# Mutating a nanobody against a DUF5329 family protein

The target is a DUF5329 family protein from Desulfogranum marinum.

Target sequence: MHYAIAALVVCQTVLFSHVCRADEQEIQYLLTTLSTSECTFSRNGKQYQAAEAFSHLQKKYSHVKKRIHTTEDFIEKVATKSSLSGKKYEVNCTETTRPAGKWLYEILSDYRKKGQ

Starting nanobody: QVQLQESGGGLVEAGGSLRLSCLGSGLTRLIPKWGWFRQAPGKEREFVASILWPLSSTNYADSVKGRFTISRDNAKNTVYLQMSSLKPEDTAVYYCAGQISPFNYVWGQGTQVTVSS

Predicted starting complex, target first:
């Protein structure tokens, strides 16, 4: 069985120049959706604008990237809760507040259905 | 690589309507946020409308609210701008954009809209 070892490589230039693993494409889609939303994000009792939340999650992801093998790993290990406090991250859109992990799973589900 | 191609521009009388289309090719499904911008002669490019389609969230410049509607047809890889009640001050080159990250956009070549009095 030869899957071009690409299963072991996370594409660094998903921005239209290389074929990426499906999981990395999905993770980039989630991060871009988050970063370009008009929602705010709660982390450890503080609220952050989308760009700040993106910067935090990107930094956290970069520290643990070698242990992230699936999009679900990213959501659970990076985007769901604080590693130190255990408090769940929340997303606040218009009049709704939701756990960030659940919100990201819904975006992922819609992405996968539309990609069929 | 993503390429964007606008169409539907032209000359229209004040009060009229036009529908702009932006056809995407390439990895367009990786781009959750799409928008329209415009640039009149001698002016800076300005935001017109955006759609963040995973959330069905739209945003409009104040100058076009109630007159313009942005929409997306995923099956056709196309974003639309429906323009109604057009005014001479809407005259501009209209650009489609896809936001590929918080800081980076891909742009179309533009389509001219001219609104005569």
């Amino acid at each position: 069985m030869h899957y071009a070892i690409a299963a072991l490589v996370v594409c660094q230039t998903v921005l239209f120049s290389h074929v990426c693993r499906a999981d990395e494409q999905e993770i980039q889609y989630l991060l871009t959706t988050l970063s370009t939303s008009e929602c705010t994000f709660s982390r450890n009792g503080k609220q952050y604008q989308a760009a700040e939340a993106f910067s935090h999650l990107q930094k956290k992801y970069s520290h643990v990237k070698k242990r992230i093998h699936t999009t679900e790993d990213f959501i659970e290990k990076v985007a769901t809760k604080s590693s130190l406090s255990g408090k769940k991250y929340e997303v606040n859109c218009t009049e709704t507040t939701r756990p960030a992990g659940k919100w990201l799973y819904e975006i992922l589900s819609d992405y996968r259905k539309k990609g069929q | 690589q993503v390429q964007l191609q606008e169409s539907g521009g032209g000359l229209v009388e004040a009060g009229g309507s036009l529908r702009l289309s932006c056809l995407g090719s390439g990895l367009t499904r990786l781009i959750p946020k799409w928008g329209w911008f415009r640039q009149a002669p001698g002016k800076e490019r300005e935001f017109v409308a955006s759609i963040l389609w995973p959330l069905s969230s739209t945003n409009y410049a104040d100058s076009v609210k109630g007159r313009f509607t942005i929409s997306r047809d995923n099956a056709k890889n196309t974003v639309y701008l429906q323009m109604s009640s057009l005014k001479p001050e809407d005259t501009a080159v209209y650009y489609c954009a896809g936001q590929i990250s918080p800081f980076n956009y891909v742009w179309g070549q533009g389509t001219q809209v001219t609104v005569s009095s």

Every structure and every effect on binding here comes from a computed prediction of the interface, not from a measurement.

## 1. Leu30Phe + Ser101Arg

The predicted outcome of Leu30Phe + Ser101Arg is a large loss of binding. In the starting nanobody, Leu30 of CDR1 rests against target Gln25 and Tyr111, while Ser101 of CDR3 grazes target Thr32. Both replacements are bulkier and may crowd the interface, but the variant cannot be placed reliably. The starting design remains the current lead.

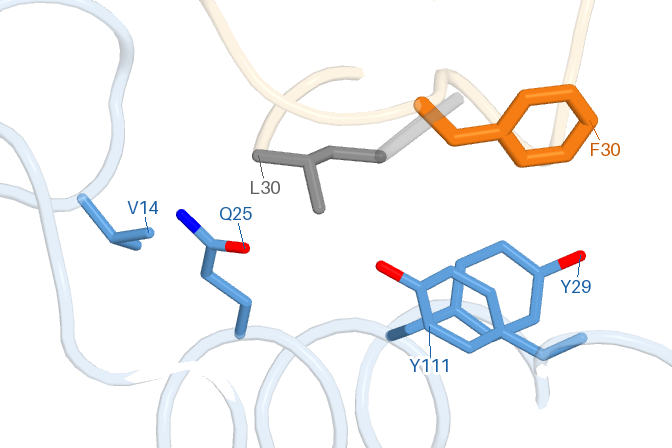
Leu30Phe overlaid on the earlier pose near target Gln25 and Tyr111, with the old side chain gray, the new one orange and target residues blue. These views use one predicted model apiece and draw its polar contacts as dashes; some don't hold up in repeat predictions, and the text doesn't count them.

## 2. Leu30Pro + Ile100Tyr + Asn104Asp

With the current lead as the baseline, this trio sharply lowers predicted affinity. The lead's Ile100 brushes target Leu15, Phe16 and Thr32, and its Asn104 has no lasting contact. Proline shortens the side chain at 30 and restricts the backbone, which could disturb CDR1, though no dependable pose emerges to show it.

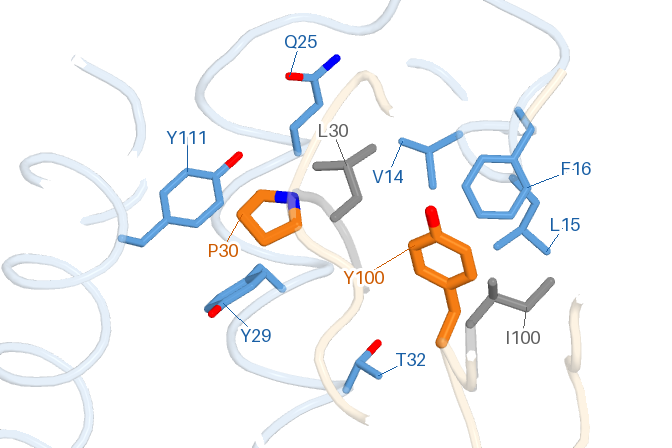
Leu30Pro + Ile100Tyr overlaid on the earlier pose, near target Leu15, Phe16, Gln25 and Tyr111.

## 3. Leu30Val + Leu52Gly + Ser101Asp

Binding after these mutations is predicted to be greatly reduced. The lead's Leu52, in CDR2, lies against target Thr33 and Ser37. Glycine removes that side chain and valine shortens the one at 30, so lost packing is a plausible cause, although the variant's placement is uncertain.

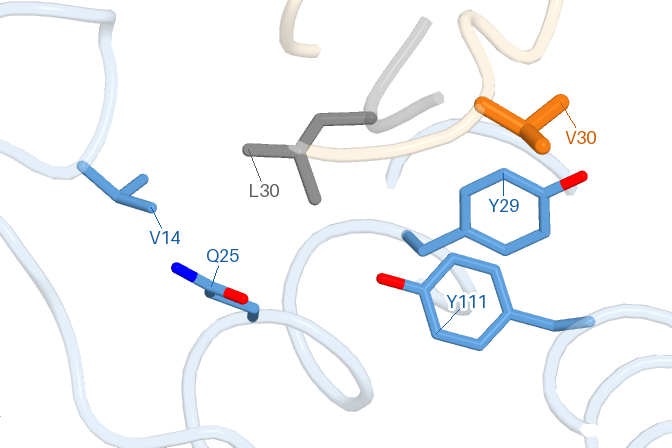
Leu30Val overlaid on the earlier pose, near target Gln25, Tyr29 and Tyr111.

## 4. Pro54Ala + Ile100Leu

The computed outcome of Pro54Ala + Ile100Leu is no real change in binding. The nanobody shifts, trading Pro54's contacts with target Tyr29 and Thr33 for one between Ala54 and target Ile107. Leu100 only grazes target Thr32.

Binder Arg29 gains packing and a hydrogen bond with target Tyr111, and binder Lys33 forms a salt bridge with target Glu38, but binder Pro102 leaves target Phe54. Gains and losses appear to cancel, and the lead stays.

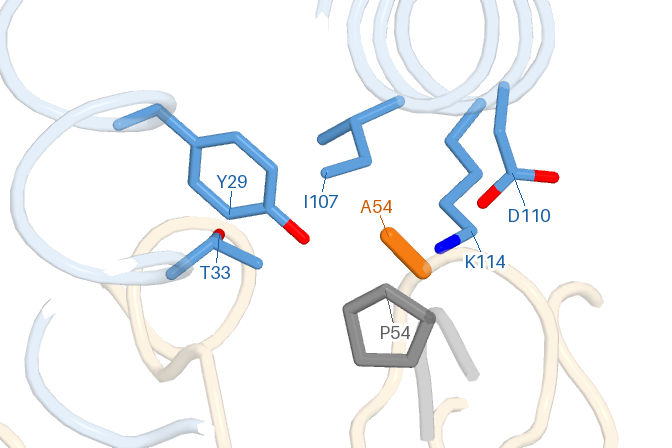
Pro54Ala beside target Tyr29, Thr33 and Ile107.

## 5. Leu30Ile + Lys33Glu

Against the current lead, this pair greatly lowers expected affinity. The lead's Lys33 lies along target Thr36 and hydrogen-bonds to its backbone. A glutamate side chain cannot donate such a bond and might repel target Glu38. However, there is no trustworthy pose, and Leu30Ile may also contribute.

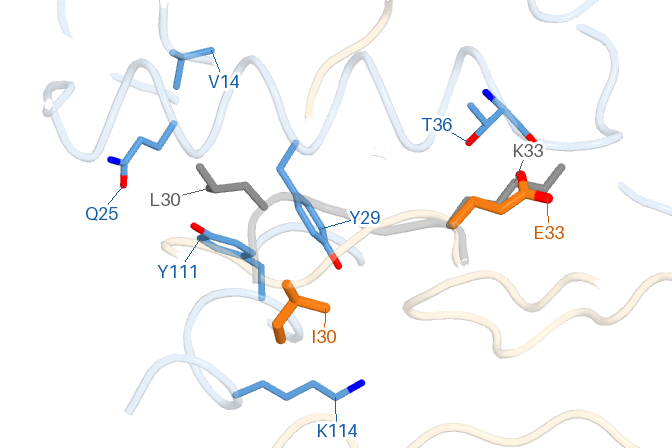
Leu30Ile + Lys33Glu overlaid on the earlier pose, near target Gln25, Thr36 and Tyr111.

## 6. Pro54Arg + Ile100Phe + Ser101Thr

Modelled binding after these mutations is much weaker. The lead's compact Pro54 fits against target Tyr29 and Thr33, where a long, charged arginine may be hard to accommodate. The two CDR3 mutations enlarge residues that had only glancing contacts. With no reliable pose, the cause stays open.

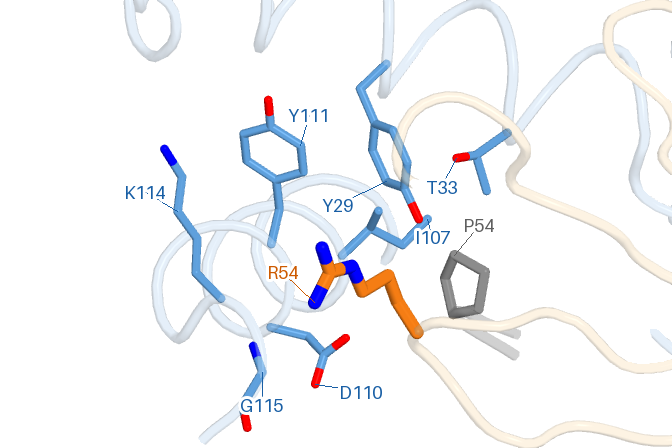
Pro54Arg among target Tyr29, Thr33, Ile107 and Asp110.

## 7. Pro54Ala + Leu55Phe + Ser101Ile

The predicted outcome of this combination is a large gain in binding. Binder Phe55 keeps leucine's contacts with target Trp103 and Ile107 and also reaches Glu106; a broad aromatic ring plausibly covers this largely hydrophobic helical patch better. Binder Ala54 again meets Ile107, and Ile101 lightly touches target Thr32 and Thr36.

As the pose shifts, binder Arg29 hydrogen-bonds to the backbone of target Tyr111 and, through its own backbone, to target Lys114. Contacts with target Gly115 and Phe54 are lost. Pro54Ala brought no net gain in variant 4, which points toward the other mutations without isolating either. All three enter the new current lead.

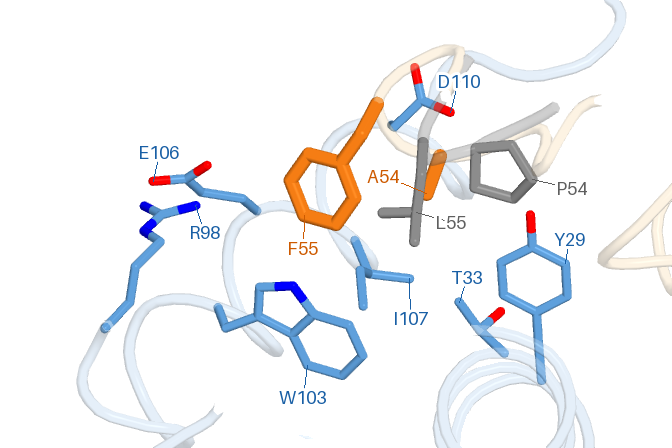
Pro54Ala + Leu55Phe beside target Trp103, Glu106 and Ile107.

## 8. Leu27Met + Leu30Pro + Ile100Leu

With the new lead as the baseline, these mutations sharply lower predicted affinity. Binder position 27 loses target Leu15, position 30 exchanges target Tyr111 for a faint touch on Tyr29, and Leu100 only skims target Thr32. The nanobody shifts and its Arg29 loses both hydrogen bonds, suggesting that CDR1 has been unseated.

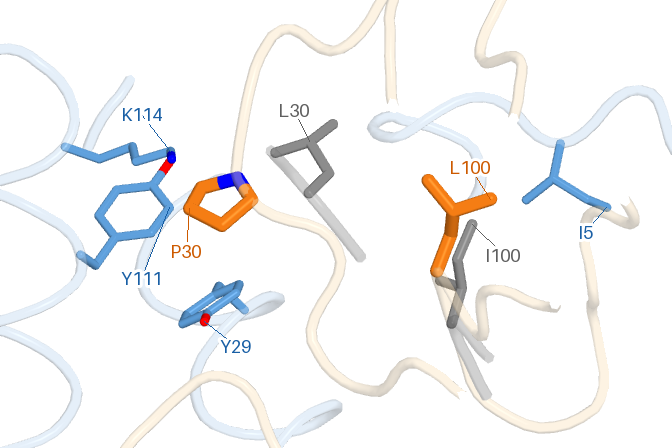
Leu30Pro + Ile100Leu near target Ile5, Tyr29 and Tyr111, with the old binder overlaid on the new pose.

## 9. Arg29Trp + Leu30Met + Asn59Thr

Binding after this trio is expected to fall steeply. Binder Trp29 lies against target Gln25 and Tyr111 but makes neither of arginine's hydrogen bonds, and Met30 loses steady contact. Binder Thr59 scarcely reaches target Glu38, to which asparagine was hydrogen-bonded. Aromatic bulk seems a poor substitute for these polar links.

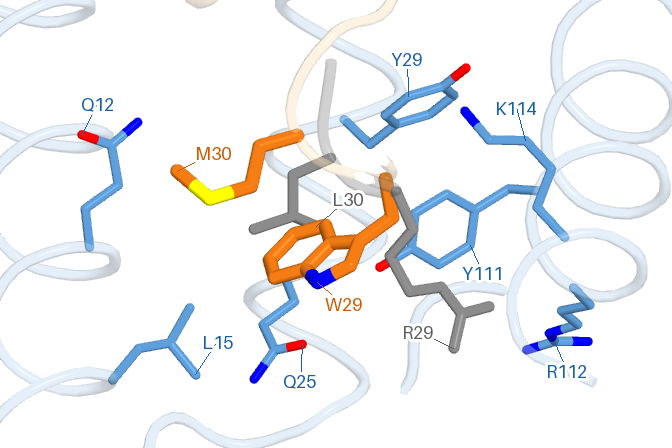
Arg29Trp + Leu30Met near target Gln25, Tyr111 and Lys114.

## 10. Lys33His + Ile101Tyr

The modelled outcome of Lys33His + Ile101Tyr is a large loss of binding. The lead's Lys33 both hydrogen-bonds to target Thr36 and pairs with target Glu38. Histidine, shorter and mostly neutral, is unlikely to do both. Tyrosine also adds bulk at 101, and the variant has no convincing pose to help separate these effects.

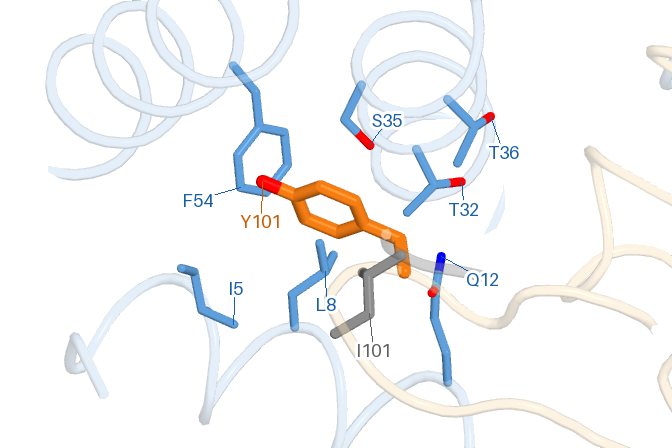
Ile101Tyr overlaid on the earlier pose, near target Gln12, Thr32 and Thr36.

## 11. Phe55Leu + Ile100Arg + Ile101Ser

Relative to the current lead, this set greatly lowers computed affinity. It reverses two mutations from variant 7, removing the ring that covers target Trp103, Glu106 and Ile107, and adds a charge to CDR3. Any of these could matter, since the variant cannot be positioned with confidence.

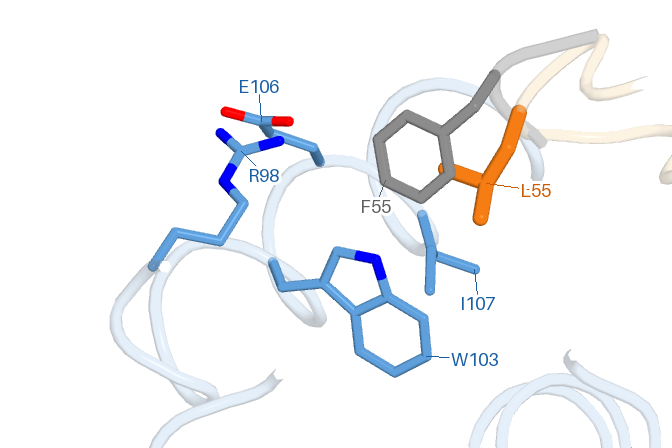
Phe55Leu beside target Arg98, Trp103, Glu106 and Ile107.

## 12. Pro32Thr + Asn59Arg + Ile101Tyr

Predicted binding after these mutations is reduced. The binder's new threonine keeps proline's contacts with target Thr32 and Thr33 and adds Tyr29. Binder Arg59 replaces a hydrogen bond to target Glu38 with a salt bridge, while Tyr101 makes only light contact.

These local contacts do not explain the decline. The cost may lie in giving up proline's rigidity, or at binder framework residue Asn74, which loses its hold on target Lys113 and Lys114.

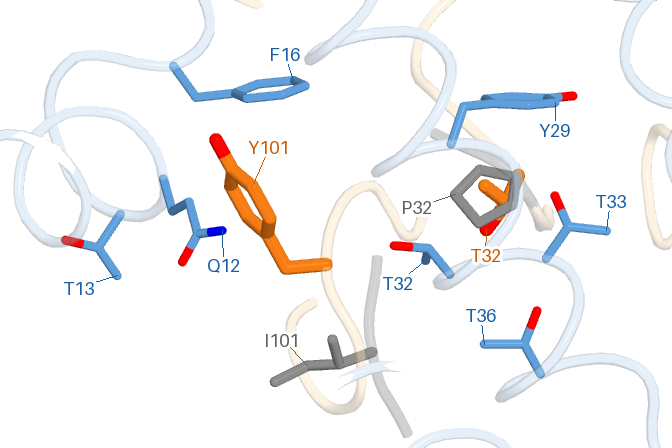
Pro32Thr + Ile101Tyr near target Gln12, Tyr29, Thr32 and Thr33.

## 13. Arg29Leu + Phe55Lys + Ile101Val

The expected outcome of this combination is a large loss of binding. Leucine cannot reproduce the side-chain hydrogen bond from binder Arg29 to target Tyr111, and lysine brings a charge to the position facing hydrophobic target Trp103 and Ile107. Both are plausible penalties, but no reliable pose confirms them. Variant 7 remains the lead.

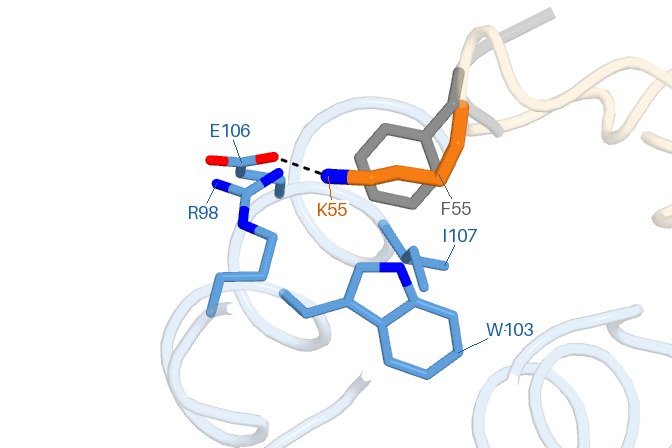
Phe55Lys beside target Arg98, Trp103, Glu106 and Ile107.

## 14. Ser57Thr + Ile100Leu

With the current lead as the baseline, Ser57Thr + Ile100Leu raises predicted affinity. Where isoleucine only brushed the surface, binder Leu100 settles against target Gln12, and neighbouring Ile101 gains target Ile5. Position 57 has no stable contact before or after.

Leucine's different branching may seat CDR3 better. It also appeared in variants 4 and 8 without a net gain, so context may matter, as may Thr57. Both mutations are carried forward.

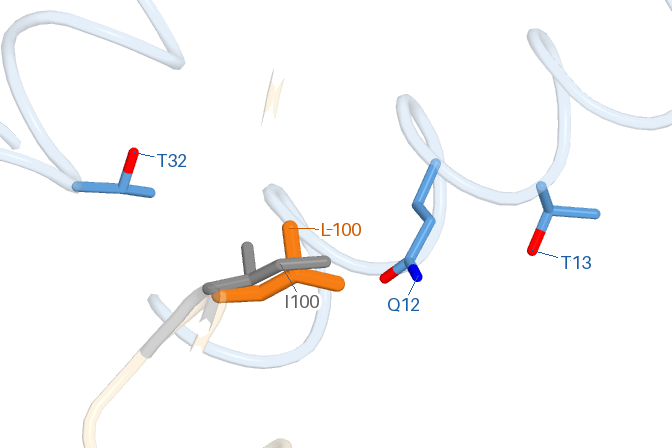
Ile100Leu beside target Gln12, Thr13 and Thr32.

## 15. Trp53Glu + Ser56Gly + Asn104Ser

Modelled binding after these mutations is essentially unchanged. Binder Trp53 simply leaned on target Lys114, whereas Glu53 adds a salt bridge and a hydrogen bond from its backbone. Positions 56 and 104 still lack steady contacts.

The pose shifts, giving binder Leu30 and Pro32 extra packing but costing Arg29 both hydrogen bonds and its packing against target Tyr111. The exchange seems even, and the lead stays.

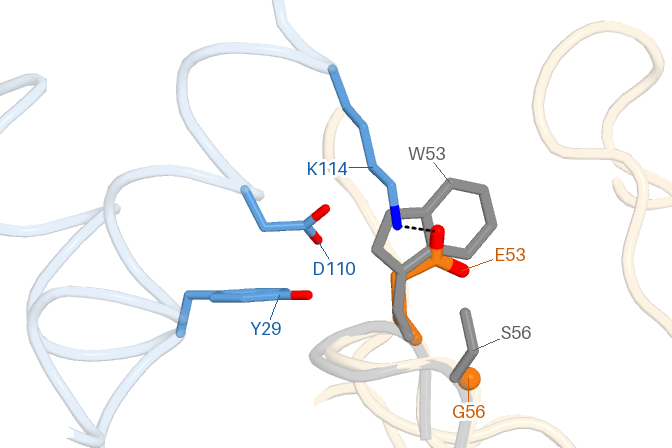
Trp53Glu + Ser56Gly near target Tyr29, Asp110 and Lys114.

## 16. Thr28Val + Trp53Glu + Phe103Ser

The predicted outcome of this trio is a gain in binding. Binder Glu53 again forms its salt bridge and backbone hydrogen bond with target Lys114, while Val28 and Ser103 make no lasting contact. Binder Arg29 releases Lys114, and binder Arg72 loses a salt bridge with target Asp110.

This time Arg29 keeps its hold on target Tyr111, which may explain the difference from variant 15, although no mutation is tested alone. All three are kept.

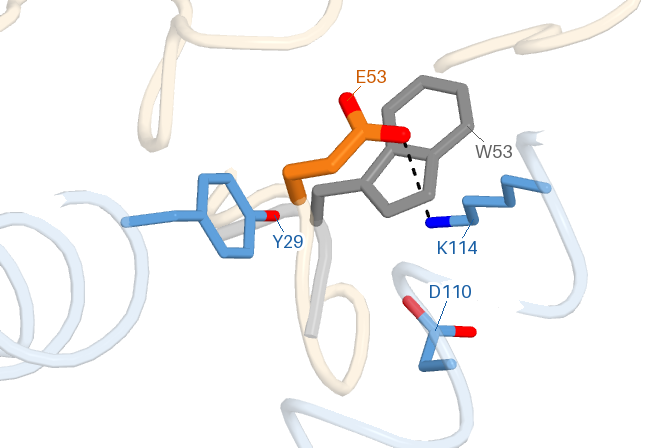
Trp53Glu near target Tyr29, Asp110 and Lys114.

## What the target wants from a binder

Variant 16 is the best design overall, with far better predicted binding than the start. It carries Thr28Val + Trp53Glu + Pro54Ala + Leu55Phe + Ser57Thr + Ile100Leu + Ser101Ile + Phe103Ser.

Final nanobody: QVQLQESGGGLVEAGGSLRLSCLGSGLVRLIPKWGWFRQAPGKEREFVASILEAFSTTNYADSVKGRFTISRDNAKNTVYLQMSSLKPEDTAVYYCAGQLIPSNYVWGQGTQVTVSS

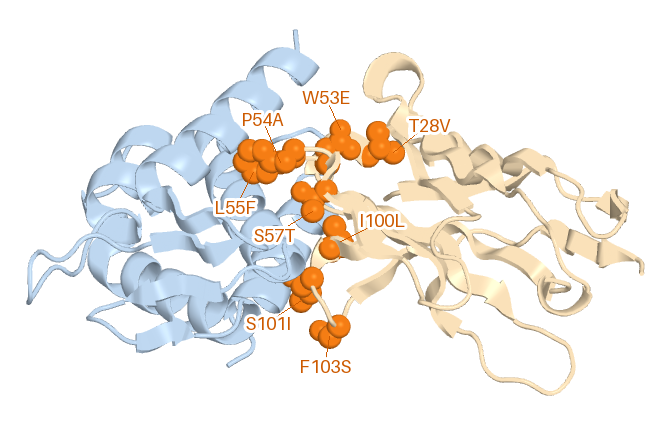
The final complex, with the target pale blue, the binder pale orange and side chains that differ from the start as orange spheres.

In CDR2, the predictions favor an acidic residue at 53 facing target Lys114, a small one at 54 against Ile107, and an aromatic ring at 55 over Trp103 and Ile107. In CDR3, they favor the aliphatic pair Leu100 and Ile101. These preferences all come from mutations made in combination.

They also favor keeping the binder's polar anchors: Arg29 on target Tyr111, Lys33 on target Thr36 and Glu38, and Asn59 on Glu38. Binder Pro32, Leu52, Gln99 and Pro102 supply packing along the target helix from Thr32 to Ser37, and framework Asn74 rests on target Lys114.

The predictions disfavor combinations that remove those anchors, strip the side chain from 52, or put a positive charge at 54, 55, 100 or 101. Binder Leu30 is also best left alone: although it is not among the final design's main contacts, every variant that replaces it is predicted to bind far worse.